# Reshaping a minibinder against a putative secreted protein from Pseudonocardiaceae

Target sequence: MTTLRTALAVVLTSLALLAGANTAQAAINAPAVTDDYLFSKSLAQFSSIRSGSPYADQLDWSSDGCSWSPDNPFGFKFLPACHRHDFGYRNYKRQARFNETSRLRIDDNFKSDLYHQCAGNWACNRTADLYYEAVRKFGAS

Starting binder: QYFSKEIRELFQLMDELVKEAAEKTGNGEDGAEEFLEFLLSEYYDDFLEAVKNGDDEEEMEKLKEKLKEAFEEFIQ

The site comprised a helical stretch of the target, from Trp122 to Phe138, and loops bearing its Trp68, Phe74 and Phe76. The 76-residue binder met it mainly through its first two helices. All structures and effects described here are model predictions, untested in the laboratory.

Each step applied several swaps together and was compared with the current lead, initially the starting binder. Residues are the binder's unless marked as the target's.

## Step 1: Leu36 to Glu, Leu40 to Val, Ser41 to Pro

In helix 2, Leu36 lay against target Phe74, Phe76 and Ala123, Leu40 against target Trp122, Ala123 and Arg126, and Ser41 grazed target Trp122. The predicted effect was strongly negative. No reliable pose emerged, so contacts could not explain it, but charge in a greasy patch and proline inside a helix are plausible liabilities.

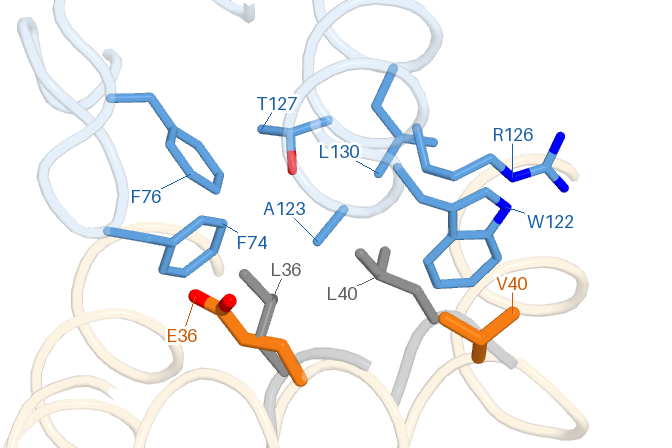
Leu36 to Glu and Leu40 to Val overlaid on the earlier pose near target Phe74, Phe76 and Trp122, with old side chains gray, new ones orange and target residues blue. Only one of the repeated predictions is pictured each time, with dashes for its possible hydrogen bonds; some don't hold up in repeat predictions, and the text doesn't count them.

## Step 2: Arg8 to Tyr, Leu36 to Ile, Tyr44 to Asn

Arg8 in helix 1 rested on target Trp68, Leu36 on the target's paired phenylalanines, and Tyr44 in helix 2 on target Arg126 and Leu130. The swaps had a large negative predicted effect. Tyr8 added target Ser69, but Ile36 lost target Phe76 and Asn44 only brushed target Arg126, suggesting poorer hydrophobic coverage.

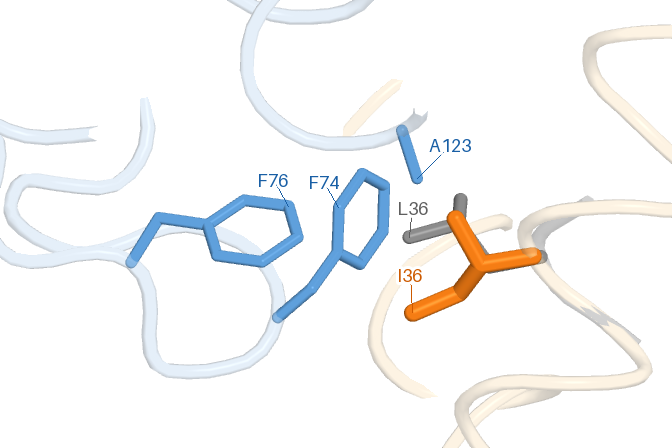
Leu36 to Ile beside target Phe74, Phe76 and Ala123.

## Step 3: Phe3 to Asn, Asp15 to Glu, Leu36 to His

Phe3, in the opening loop, touched target Ala134. Asp15 in helix 1 hydrogen-bonded to the backbone of target Phe74, whose side chain Leu36 touched. The predicted effect was negative. Glu15 kept the bond, but Asn3 had no stable contact, neighboring Tyr2 disengaged and His36 lost target Ala123. Replacing hydrophobic side chains with polar ones probably loosened the packing.

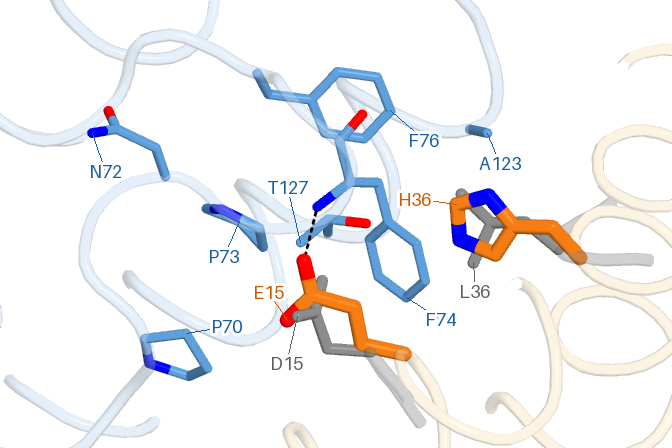
Asp15 to Glu and Leu36 to His around target Phe74 and Phe76.

## Step 4: Phe3 to Tyr, Tyr44 to Lys

Phe3 sat on target Ala134, and Tyr44 spanned target Arg126 and Leu130. This pair came out negative in the prediction. Tyr3 moved to target Ser67 and Trp68, while Lys44 retained only target Arg126. Leaving the leucine and putting a positive charge beside an arginine may both have hurt.

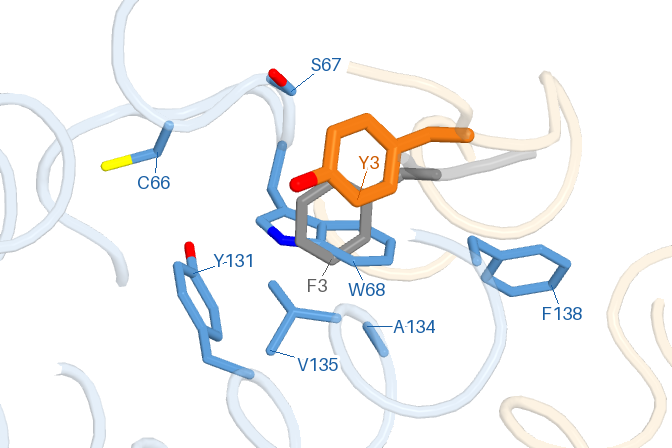
Phe3 to Tyr among target Ser67, Trp68 and Ala134.

## Step 5: Ala22 to Gly, Tyr44 to Met

Ala22 in helix 1 had no lasting target contact, whereas Tyr44 covered target Arg126 and Leu130. The predicted effect was positive, and this variant became the current lead. Gly22 made no contact either. Met44 held both partners, unlike Asn or Lys, and Leu48 gained target Leu130. A flexible, nonpolar chain may fit this surface better than a rigid ring, though the glycine could also have contributed.

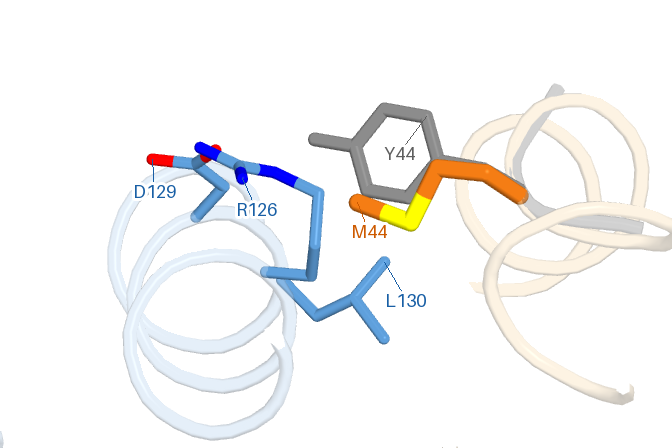
Tyr44 to Met beside target Arg126 and Leu130.

## Step 6: Glu33 to Phe, Val51 to Ile

In helix 2, Glu33 hydrogen-bonded to target Asn121, and Val51 touched target Glu133 and Ala134. The prediction was essentially neutral, so neither swap was kept. Phe33 traded the bond for packing on target Phe76, Ile51 added target Leu130, and Phe11 lost target Pro70. Gains and losses may have cancelled.

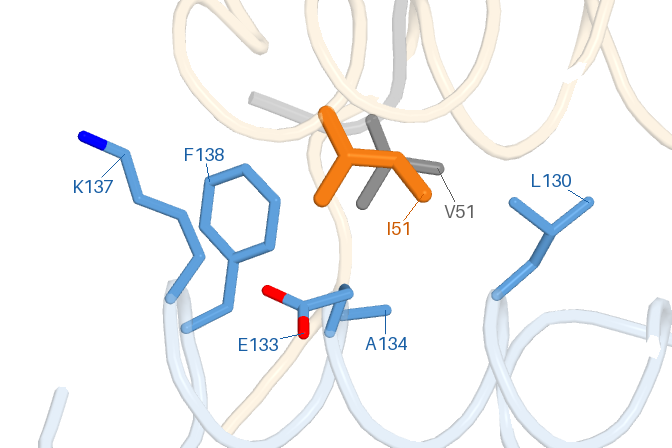
Val51 to Ile near target Leu130, Glu133 and Ala134.

## Step 7: Glu37 to Leu, Leu40 to Lys

Both helix 2 residues leaned on target Trp122, with Leu40 also reaching target Ala123 and Arg126. A sharply negative predicted effect followed. Both replacements merely skimmed the tryptophan, and Met44 lost target Leu130. Lysine probably suited this hydrophobic, arginine-flanked spot poorly.

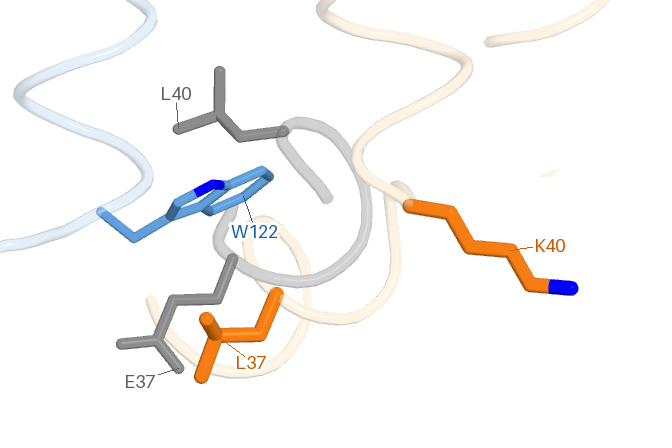
Glu37 to Leu and Leu40 to Lys beside target Trp122, with the old binder overlaid on the new pose.

## Step 8: Asp15 to Glu, Val18 to Tyr, Val51 to Ile

Asp15 and Val18 in helix 1 both met target Phe74, and Val51 met target Glu133 and Ala134. Together the swaps had a positive predicted effect, and all entered the current lead. Glu15 preserved the backbone hydrogen bond, Tyr18 lay against target Phe74, and Ile51 again reached target Leu130. Larger side chains likely filled the interface better. Glu15 and Ile51 had appeared before without a net gain, but with different companions, so Tyr18 could not be credited alone.

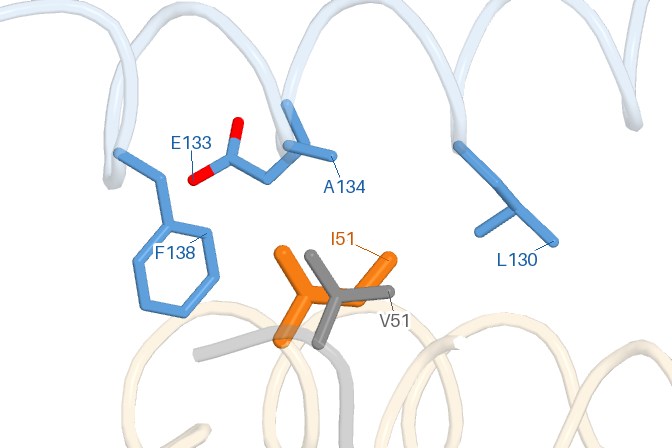
Val51 to Ile against target Leu130, Glu133 and Ala134.

## Step 9: Arg8 to Gln, Glu29 to Pro, Lys52 to Glu

Arg8 now only grazed target Ser67. In helix 2, Glu29 had no steady partner, and the backbone of Lys52 hydrogen-bonded to target Lys137. The predicted effect was negligible, and the current lead stood. Gln8 remained peripheral, Pro29 made no contact and Glu52 kept the bond, as expected for one made through the backbone.

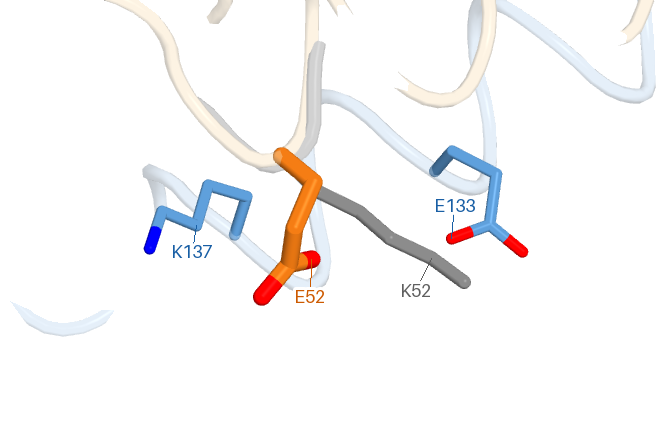
Lys52 to Glu near target Glu133 and Lys137.

## Step 10: Gln12 to Glu, Lys52 to Glu, Gly54 to Pro

Gln12 in helix 1 lacked a stable contact, Lys52 bonded to target Lys137, and Gly54, in the loop after helix 2, brushed target Phe138. Here the prediction was positive, making this the current lead. Pro54 settled on target Phe138, and Arg8 regained target Trp68. Glu12 made no contact, and Glu52 kept its bond despite nearing the like-charged target Glu133. Proline may have helped by adding nonpolar surface and stiffening the loop, although it was not tried alone.

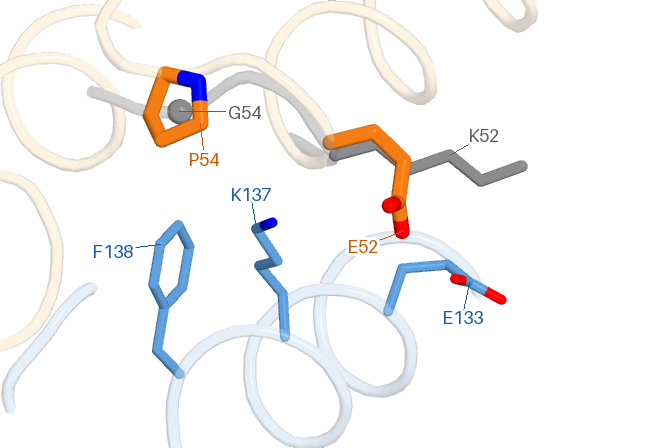
Lys52 to Glu and Gly54 to Pro beside target Glu133, Lys137 and Phe138.

## Step 11: Arg8 to Gln, Glu33 to Met, Ile75 to Val

Arg8 rested on target Trp68, Glu33 bonded to target Asn121, and Ile75 in helix 3 had no steady contact. The predicted effect was neutral, and nothing was carried forward. Gln8 added a hydrogen bond to the backbone of target Trp68, while Val75 stayed uninvolved. Met33, like Phe before it, exchanged its bond for target Phe76, apparently an even trade.

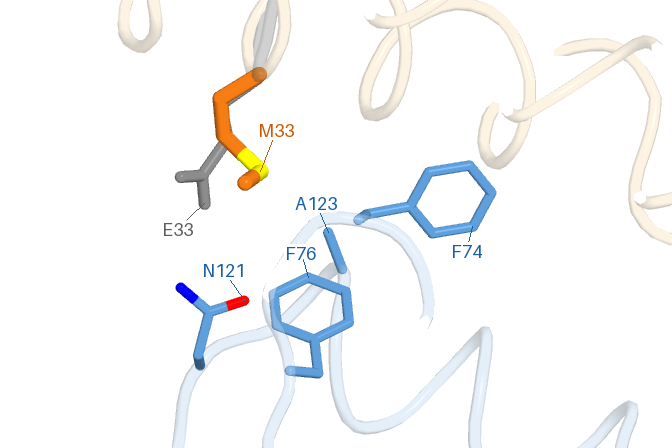
Glu33 to Met near target Phe76 and Asn121.

## Step 12: Lys5 to Gln, Ser41 to His

Lys5 in helix 1 had no regular partner, and Ser41 skimmed target Trp122. The prediction hardly moved, so the current lead was retained. Both positions stayed marginal, which probably explains their tolerance. A salt bridge appeared between Glu52 and target Lys137 without evident benefit.

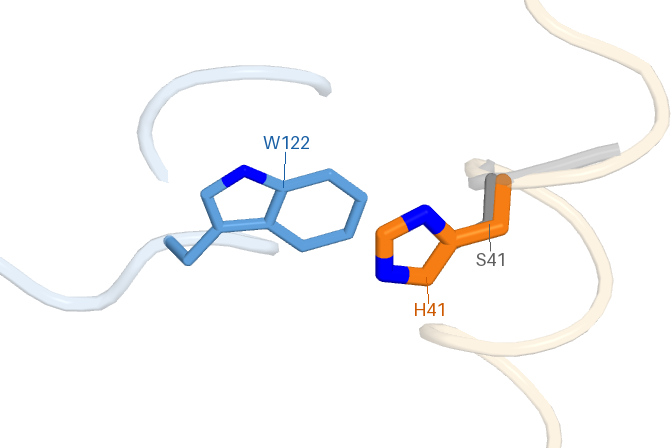
Ser41 to His beside target Trp122.

## Step 13: Phe3 to Ser, Phe11 to Trp, Pro54 to Tyr

Phe3 by now lay on target Trp68, Phe11 in helix 1 on target Pro70, Leu130 and Tyr131, and Pro54 on target Phe138. The predicted effect was negative. Trp11 touched more of the target, but the pose shifted, Ser3 and Tyr54 had no stable contacts, and Ile7 left target Phe138. The bulkier ring may have displaced the binder just as its outer anchors were removed.

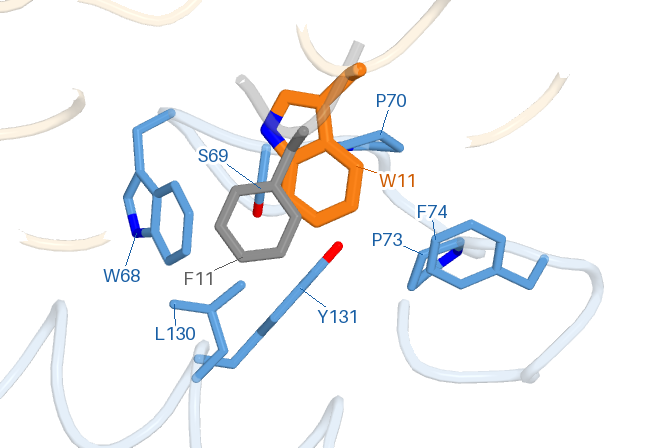
Phe11 to Trp among target Pro70, Phe74, Leu130 and Tyr131.

## Step 14: Phe3 to Leu, Glu15 to Asp, Leu40 to Ala

Phe3 touched target Trp68, Glu15 target Pro73 and Phe74, and Leu40 target Trp122, Ala123 and Arg126. These swaps proved strongly negative in the prediction. Leu3 moved onto target Phe138, which Ile7 lost. Asp15 kept its hydrogen bond but gave up target Pro73, and Ala40 lost target Ala123. The smaller side chains probably left gaps.

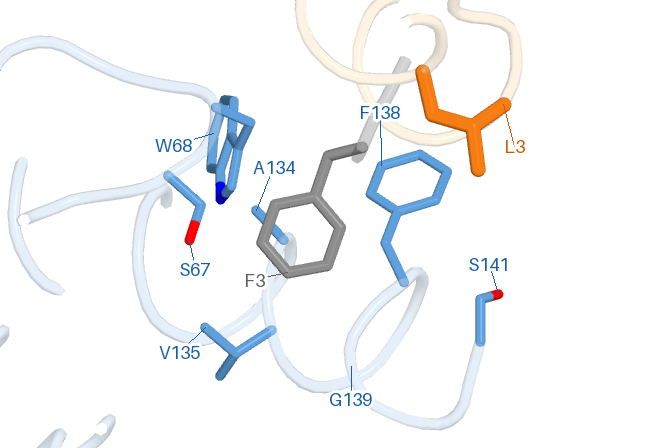
Phe3 to Leu near target Trp68 and Phe138.

## Step 15: Tyr18 to Glu, Phe47 to Trp, Glu52 to Arg

Tyr18 packed against target Phe74 and, in the current lead, also hydrogen-bonded to its backbone. Phe47 in helix 2 touched target Leu130, and Glu52 bonded to target Lys137. The net predicted effect was negative. Arg52 formed a salt bridge with target Glu133 and Trp47 kept its partner, but Glu18 lost the hydrogen bond and Ile7 left target Phe138. Those losses may have outweighed the better charge pairing.

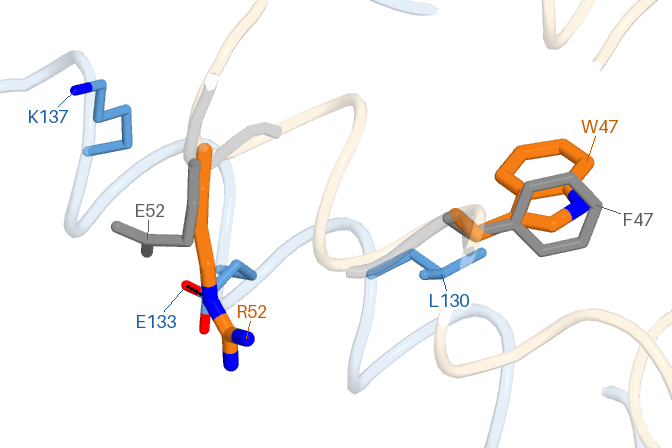
Phe47 to Trp and Glu52 to Arg beside target Leu130, Glu133 and Lys137.

## Step 16: Ile7 to His, Leu48 to Tyr, Ile51 to Pro

Ile7 in helix 1 met target Phe138. In helix 2, Leu48 and Ile51 covered target Leu130 and Glu133, with Ile51 extending to target Ala134 and Lys137. The predicted effect was large and negative. Tyr48 added target Asp129, but His7 and Pro51 made only glancing contacts, and Tyr18 and Glu52 lost their hydrogen bonds. Proline likely distorted the helix end while removing useful packing.

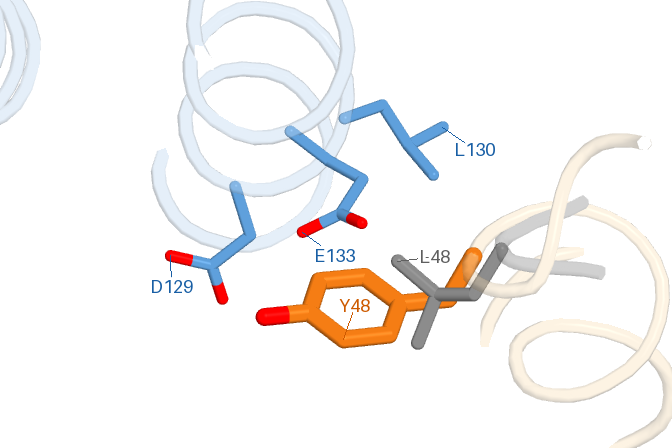
Leu48 to Tyr beside target Asp129, Leu130 and Glu133.

## The resulting design

The best design came from step 10: QYFSKEIRELFELMEELYKEAGEKTGNGEDGAEEFLEFLLSEYMDDFLEAIENPDDEEEMEKLKEKLKEAFEEFIQ

It carried Glu12, Glu15, Tyr18, Gly22, Met44, Ile51, Glu52 and Pro54. Its predicted improvement over the start was large, and its interface was modelled with confidence.

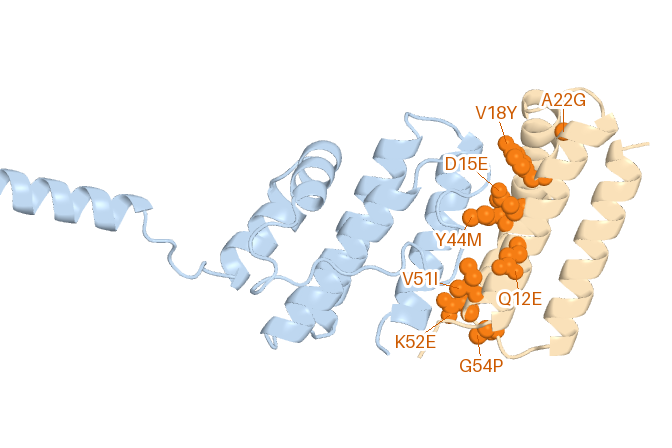
The final complex, with the target pale blue, the binder pale orange and side chains that differ from the start as orange spheres.

## What this target wants

The predictions favor a broad hydrophobic face, though the grouped swaps leave individual contributions uncertain. Leucine suits position 36, against target Phe74 and Phe76, and position 40, against target Trp122 and Ala123. Every variant that replaced either fared worse. Target Leu130 is best surrounded by nonpolar side chains: Phe11, Met44, Phe47, Leu48 and Ile51.

At target Phe74, the favored arrangement combines packing from Met14 with Glu15 and Tyr18, which both pack and hydrogen-bond to its backbone. At the edge, the predictions favor Phe3 on target Trp68, and Ile7 and Pro54 on target Phe138. Positions 5 and 33 appear tolerant, as do polar side chains at 8 and 41.

The predictions argue against charged or smaller side chains at 36 and 40, Asn or Lys at 44, and proline at 41 or 51. They also give no reason to sacrifice established packing for an extra salt bridge or a bigger ring.